Side-chain changes in an antibody Fv directed at an Acetobacteraceae antibiotic biosynthesis monooxygenase

A tyrosine stood out on the target, an antibiotic biosynthesis monooxygenase from Acetobacteraceae, where it began a helical stretch rich in alanines. All structures and binding outcomes here were computed, and none came from experiment.

Target sequence: MSERTAFVVIAEFVARPERMGDFLVECRADAASSVGLEPGCRSFDAVVPDDAPDHVVLYEVYDSAAAFAAHKATAHYARFAQAVAEMTVGTPVVRSCTRVG

Starting Fv: VH: QVQLQQPGADLVRPGVSVKLSCKASGYTFTDHAINWVKQRPGQGLEWIGMIEPGDGSTRLSQKFKDKATLTVDKSSSTAYMQLSSPTSEDSAVYYCARSIEYSGIFDYWGQGTLVTVSA VL: DIVLTQSPASLTVSLGQRATISCRASKSLTVLEFNFLEWYQQKPGQPPKLLIYRASNLESGIPARFSGSGSRTDFTLTINPVEADDVATYYCQQTYITPRTFGGGTKLEIK

Structure prediction before any mutation:
Amino acid sequence: MSERTAFVVIAEFVARPERMGDFLVECRADAASSVGLEPGCRSFDAVVPDDAPDHVVLYEVYDSAAAFAAHKATAHYARFAQAVAEMTVGTPVVRSCTRVG
Amino acid sequence: QVQLQQPGADLVRPGVSVKLSCKASGYTFTDHAINWVKQRPGQGLEWIGMIEPGDGSTRLSQKFKDKATLTVDKSSSTAYMQLSSPTSEDSAVYYCARSIEYSGIFDYWGQGTLVTVSA
Amino acid sequence: DIVLTQSPASLTVSLGQRATISCRASKSLTVLEFNFLEWYQQKPGQPPKLLIYRASNLESGIPARFSGSGSRTDFTLTINPVEADDVATYYCQQTYITPRTFGGGTKLEIK
Repeated sequence: MSERTAFVVIAEFVARPERMGDFLVECRADAASSVGLEPGCRSFDAVVPDDAPDHVVLYEVYDSAAAFAAHKATAHYARFAQAVAEMTVGTPVVRSCTRVG
Repeated sequence: QVQLQQPGADLVRPGVSVKLSCKASGYTFTDHAINWVKQRPGQGLEWIGMIEPGDGSTRLSQKFKDKATLTVDKSSSTAYMQLSSPTSEDSAVYYCARSIEYSGIFDYWGQGTLVTVSA
Repeated sequence: DIVLTQSPASLTVSLGQRATISCRASKSLTVLEFNFLEWYQQKPGQPPKLLIYRASNLESGIPARFSGSGSRTDFTLTINPVEADDVATYYCQQTYITPRTFGGGTKLEIK
């Protein structure tokens, strides 16, 4: 029953001028590593809003809060946090969400 | 055992480029960036830049972009830093240090090479 | 460039006492709950040695009497109890962004 209930994270970042391409590489690497290496990561999508081409939104789906905690303990998450520090501006908006559909 | 081997000293004449070496052993050379750090006598630490041995990509501090050139030889697991047009301000100990990927966390250091630039 | 300000510049303590060294950053070093701040020990004639990474994580082989704390802009290295082997200069380093920068150092002496 708990494995059918998704733990969803939505994160939004604004890339620094001239760093958007590098940041997309890092977002794709984090997505691939999360899905490929974490048994508790169900999906990990990175999208760019059409009306905000310097924004990246991550839609991440985990088996549980514990699976997300395990994600935050990985080496690829630490690498991604480094990329955020170097390549983005402002404070990232990170929300845990209840899936309703 | 992880080791970074550096020559102990190099005496350099002003304007004559010098190439410092850092030979890595005890780990897979292409798994970790090599960083270079300057320390003038009795002074603190100054990051020069880093190189990723896998693809040769580099990042340099702006202060050193026209002073230092970083390269690697993967076949000998050796990183190099060339100092161009040395002056007395370049007299220092130069360390190489391994970092965990791009992290900038320096877990192993060479013993340093003392560069002395004299007239 | 991020400026790291260490205080004090020098510190004299008795064996068995507590030493506290401060590092203040010109910009927050905290991203996604990571604190991108390291501490190194350097003895004369030796390269620096990693003590603490990401503000509070003890490097393998370092005695538990070394500890790190802090977040955002204010960080602390604590040595408790101080032993004779701890005579050295201590540096903080930020790994938030390139160029990597170091604090000016704190020299620890035993009286």

Numbering is sequential along each chain; H: and L: mark the antibody's heavy and light chains, and target residues have no prefix. Initially, CDR-L1 covered the stretch from that tyrosine, Tyr77, to Ala85, with salt bridges to Lys72 and Glu86 on either side. Each mutant was made from, and compared with, the best design so far, termed the reference.

With aspartate in place of L:Phe34 and isoleucine in place of L:Arg54, predicted affinity decreased sharply. The phenylalanine had rested on Tyr77, Ala78 and Ala81, while the CDR-L2 arginine grazed Ala78. No reliable pose emerged, perhaps because a carboxylate suited this nonpolar patch poorly.

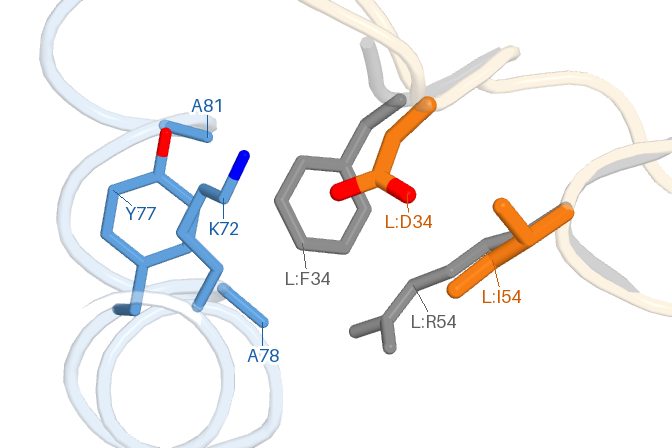
L:Asp34 and L:Ile54 overlaid on the reference pose near Tyr77, Ala78 and Ala81, with old side chains gray, new ones orange and target residues blue. The close-ups each come from a single predicted structure, whose polar contacts are dashed; the discussion ignores those that don't recur across predictions.

The modelled effect of arginine in place of L:Lys27 and threonine in place of L:Phe36 was strongly negative. The mutant could not be placed with confidence. Arginine preserved a positive charge that had lain near Arg16, whereas threonine was probably too short to replace the ring on Ala81 and Gln82.

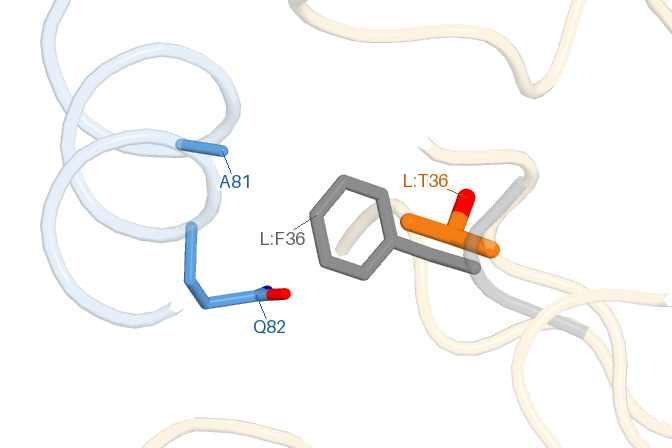
Threonine in place of L:Phe36, with Ala81 and Gln82.

When isoleucine was put in place of L:Phe36 and glutamate in place of L:Ile97, binding was expected to weaken greatly. L:Ile36 only brushed Gln82, and position 97 in CDR-L3 exchanged faint contacts with Ala85 and Glu86 for one with Arg16. A new hydrogen bond from L:Leu32 to Tyr77, involving the backbone, apparently did not compensate.

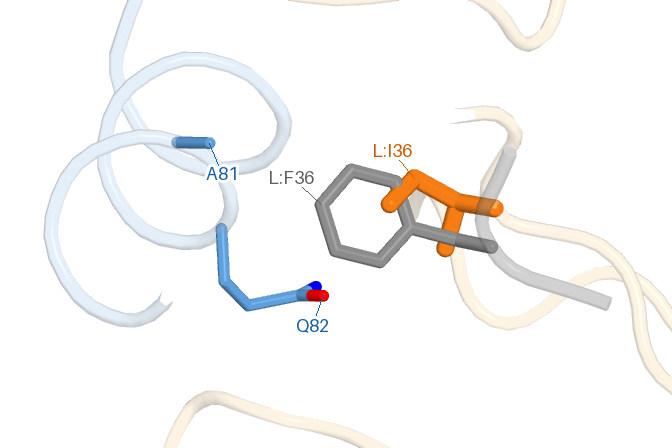
Isoleucine in place of L:Phe36, with Ala81 and Gln82.

With asparagine in place of H:Arg59 and tyrosine in place of L:Phe36, predicted binding was much reduced. The CDR-H2 arginine had paired with Glu86 despite nearby Arg19. Either its lost charge or the hydroxyl added near Ala81 might explain the lack of a dependable pose.

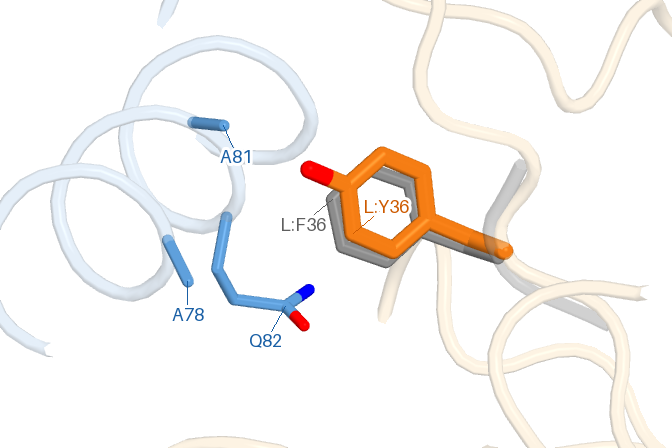
L:Tyr36 overlaid on the reference pose near Ala78, Ala81 and Gln82.

Judged against the reference, the mutant with glycine in place of H:Tyr102 and leucine in place of L:Phe36 had a firmer predicted hold. Both contacts became lighter: the CDR-H3 tyrosine had leaned on Arg79, but glycine only skimmed Arg79 and Gln82, and leucine skimmed Gln82 and Ala85. L:Val31 gained Ala81, so shedding bulk may have let the loops settle. This mutant became the reference.

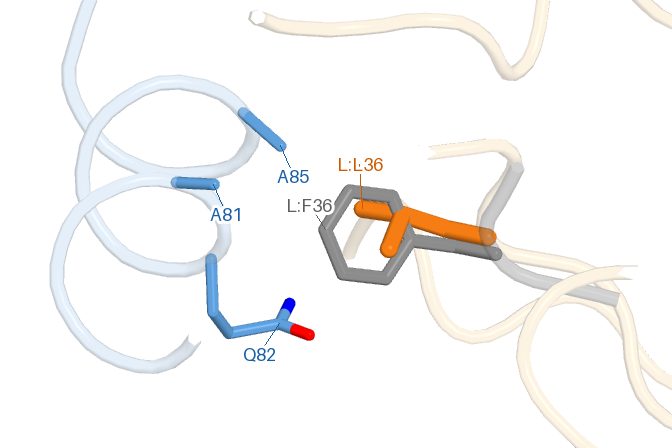
Leucine in place of L:Phe36, with Ala81, Gln82 and Ala85.

With phenylalanine in place of L:Leu36 and isoleucine in place of L:Arg54, computed affinity fell steeply. Both old residues had touched the helix lightly, yet no credible pose remained. Since the starting design had accommodated L:Phe36, suspicion fell on losing the arginine beside Ala78, although that change was never tested alone.

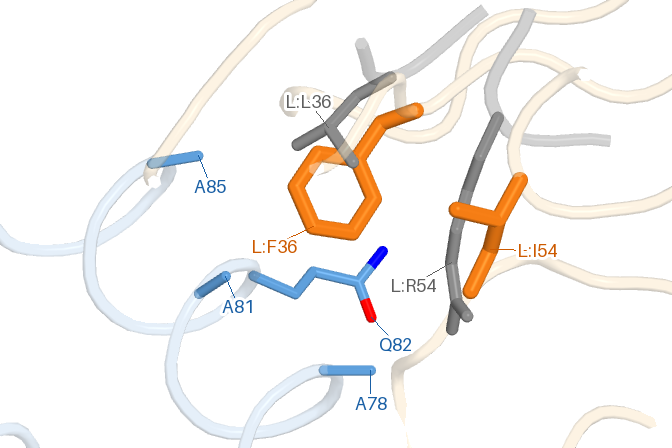
L:Phe36 and L:Ile54, with Ala78, Ala81, Gln82 and Ala85.

Threonine in place of H:Arg59 and tyrosine in place of L:Phe34 had a negative effect on predicted binding. Tyrosine kept the ring's contacts with Tyr77, Ala78 and Ala81 and added a hydrogen bond to the Lys72 backbone. Threonine made no lasting contact, although the arginine had by then shown only its proximity to Arg19. These contacts did not explain the decline.

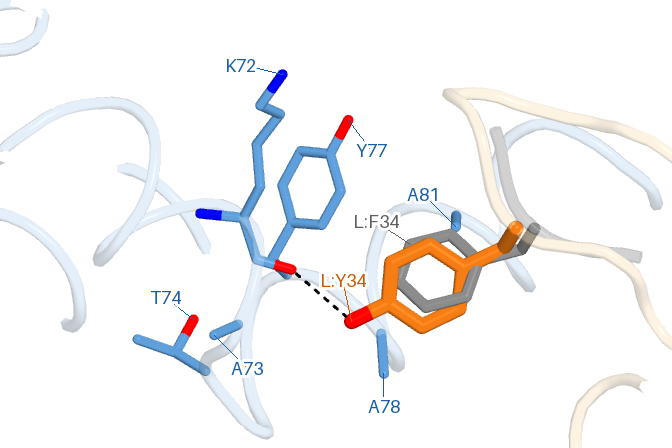
Tyrosine in place of L:Phe34, with Lys72, Tyr77, Ala78 and Ala81.

When glutamate was introduced in place of L:Val31 and leucine in place of L:Thr95, the modelled interaction weakened markedly. Valine had covered Ala81, Val84 and Ala85, and L:Thr95 had formed a backbone-mediated hydrogen bond with Gln82. The pose became uncertain, plausibly because a charge was forced onto hydrophobic surface.

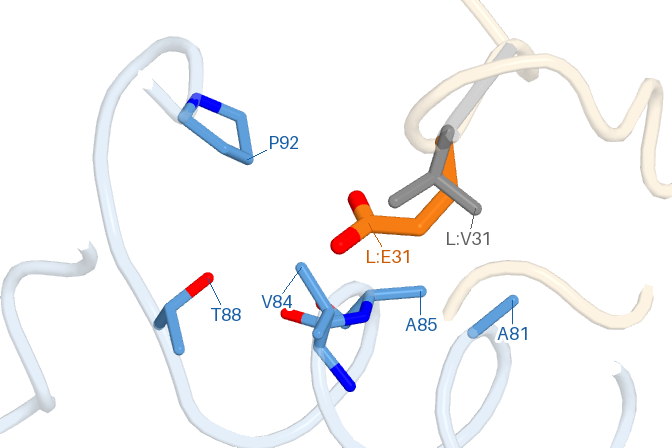
L:Glu31 overlaid on the reference pose near Ala81, Val84 and Ala85.

With threonine in place of H:Ser103 and tryptophan in place of L:Leu32, binding was predicted to be reduced. Position 103 still only grazed Gln82. Leucine had nestled among Phe13, Tyr77, Phe80, Ala81, Val84 and Pro92, and tryptophan retained all but Pro92. However, the salt bridge from L:Glu33 to Lys72 and a hydrogen bond from L:Tyr96 to Gln82 disappeared, suggesting that the indole displaced the loops.

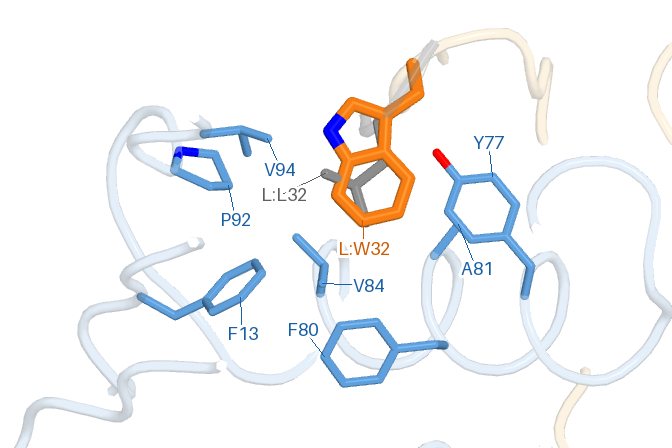
Tryptophan in place of L:Leu32, with Phe13, Tyr77, Phe80, Val84 and Pro92.

Relative to the reference, isoleucine in place of L:Leu32 and threonine in place of L:Tyr96 gave a far looser predicted hold. No pose was trustworthy. Branching nearer the backbone may have fitted the leucine's pocket badly, while threonine removed a ring that had lain on Ala85.

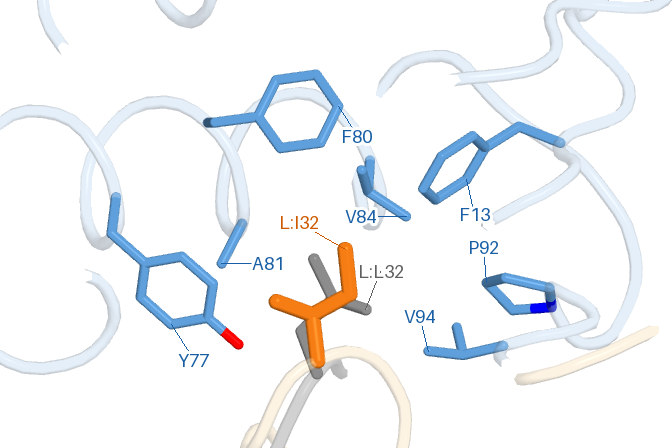
Isoleucine in place of L:Leu32, with Phe13, Tyr77, Phe80, Val84 and Pro92.

With isoleucine in place of L:Phe34 and phenylalanine in place of L:Tyr96, predicted affinity increased. Isoleucine preserved the contacts with Tyr77, Ala78 and Ala81, and phenylalanine stayed on Ala85 without the hydrogen bond to Gln82. L:Ile97 left Glu86, while L:Arg54 settled onto Ala78, possibly admitted by the smaller residue at 34. Both changes were carried forward.

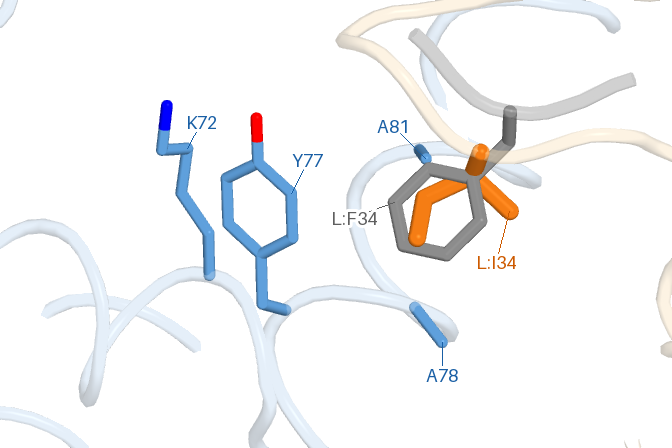
Isoleucine in place of L:Phe34, with Tyr77, Ala78 and Ala81.

The computed effect of leucine in place of L:Ile34 and serine in place of L:Leu36 was severely negative. Leucine kept Tyr77 and Ala78 but missed Ala81, and serine gave up the contact with Gln82. Although L:Ile97 gained Ala85 and Glu86, L:Val31 lost Ala85, L:Arg54 lost Ala78 and L:Thr95 lost its hydrogen bond, as if the helix were less well supported.

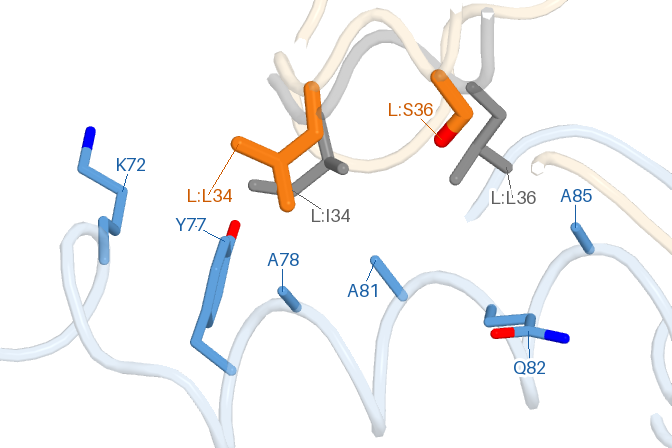
L:Leu34 and L:Ser36, with Tyr77, Ala78, Ala81 and Gln82.

When glycine stood in place of H:Ser103 and arginine in place of L:Leu32, the hold was expected to weaken drastically. The Fv adopted a different pose, with arginine against Ala52 and His55 and position 103 near Arg16 instead of Gln82. The hydrophobic pocket around Phe80 presumably could not accept a charge.

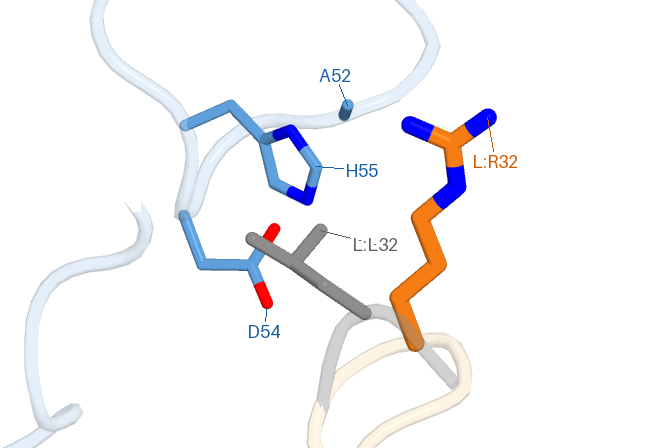
L:Arg32 with Ala52, Asp54 and His55, the reference superposed on the mutant's pose.

With leucine in place of both L:Glu33 and L:Ile34, modelled binding was greatly reduced. No convincing pose was found. Glutamate had lain against Lys72 and paired with its charge, which leucine could not do, and the second leucine may again have fitted the Tyr77 patch poorly.

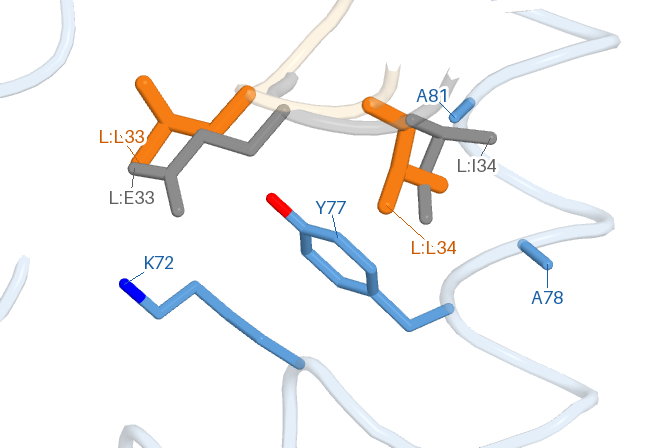
L:Leu33 and L:Leu34, with Lys72, Tyr77, Ala78 and Ala81.

Against the reference, tyrosine in place of L:Ile34 and tryptophan in place of L:Arg54 left the predicted hold much looser. Both old side chains had touched Ala78, and two large rings there may have crowded each other. The pose was too uncertain to tell.

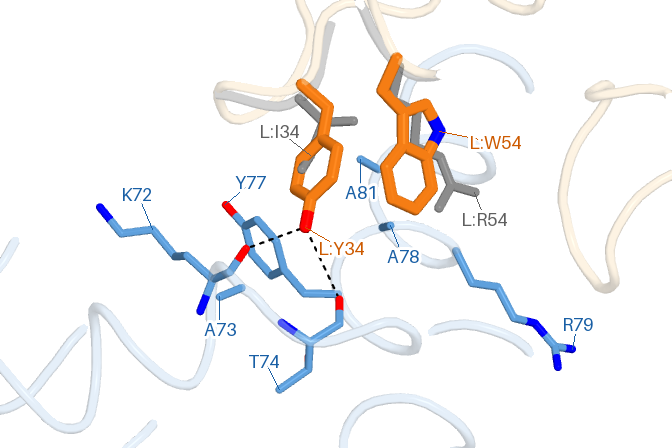
L:Tyr34 and L:Trp54, with Tyr77, Ala78, Arg79 and Ala81.

With phenylalanine in place of L:Leu36 and isoleucine in place of L:Phe96, computed affinity rose. The restored ring covered Ala81 as well as Gln82, and isoleucine maintained the contact with Ala85, although L:Ile34 lost Ala78. The ring may have fitted better with smaller residues at 34 and 96. This mutant became the reference.

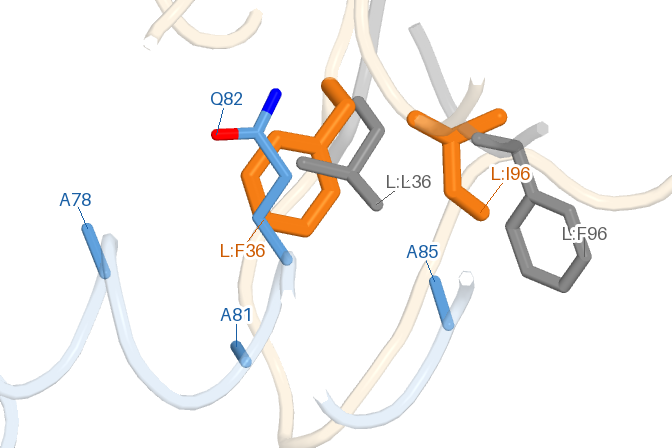
L:Phe36 and L:Ile96, with Ala81, Gln82 and Ala85.

Proline in place of H:Glu101 and phenylalanine in place of L:Ile34 had a strongly negative effect on predicted binding. Position 101 still only brushed Arg79. Phenylalanine added Ala78 and L:Leu32 regained Val84, but L:Val31 lost Ala81, and the hydrogen bonds from H:Ser103 to Gln82 and L:Leu32 to Tyr77 vanished. Either a constrained CDR-H3 or the larger ring could have shifted the loops.

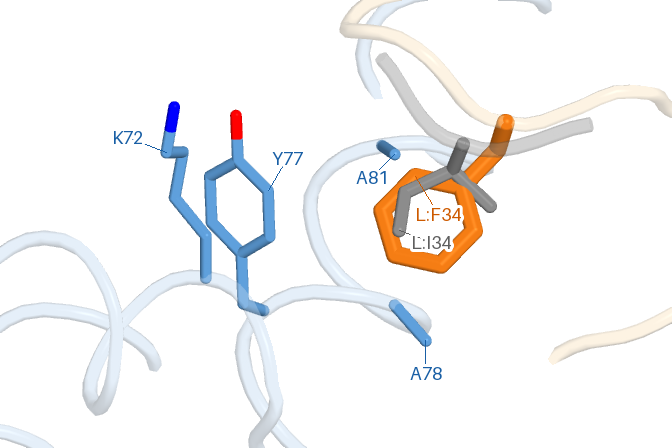
Phenylalanine in place of L:Ile34, with Tyr77, Ala78 and Ala81.

The best design therefore carried H:Gly102, L:Ile34 and L:Ile96, with L:Phe36 restored. Its interface was confidently modelled, and its predicted binding far exceeded that of the start.

Final Fv: VH: QVQLQQPGADLVRPGVSVKLSCKASGYTFTDHAINWVKQRPGQGLEWIGMIEPGDGSTRLSQKFKDKATLTVDKSSSTAYMQLSSPTSEDSAVYYCARSIEGSGIFDYWGQGTLVTVSA VL: DIVLTQSPASLTVSLGQRATISCRASKSLTVLEINFLEWYQQKPGQPPKLLIYRASNLESGIPARFSGSGSRTDFTLTINPVEADDVATYYCQQTIITPRTFGGGTKLEIK

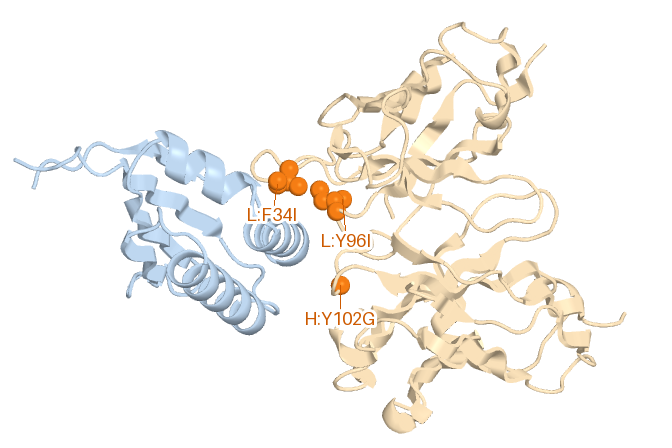
The final complex, with the target pale blue, the Fv pale orange and side chains differing from the start as orange spheres.

The predictions favored a hydrophobic CDR-L1 fitted closely to the helix: L:Val31 over Ala81, Val84 and Ala85, L:Leu32 in the pocket of Phe13, Tyr77, Phe80 and Pro92, L:Ile34 on Tyr77, and phenylalanine or leucine at light-chain position 36 beside Gln82. Compact residues at H:102 and L:96, the latter nonpolar on Ala85, accompanied the gains. Around this core, the favored design kept L:Glu33 paired with Lys72, H:Arg59 paired with Glu86, L:Arg54 on Ala78, and backbone-mediated hydrogen bonds from H:Ser103 and L:Thr95 to Gln82. Because changes came in pairs, individual contributions remained inferences. The predictions argued against charges at L:31, L:32 or L:34, small polar residues at L:36, and replacing L:Leu32 or the flanking charged residues.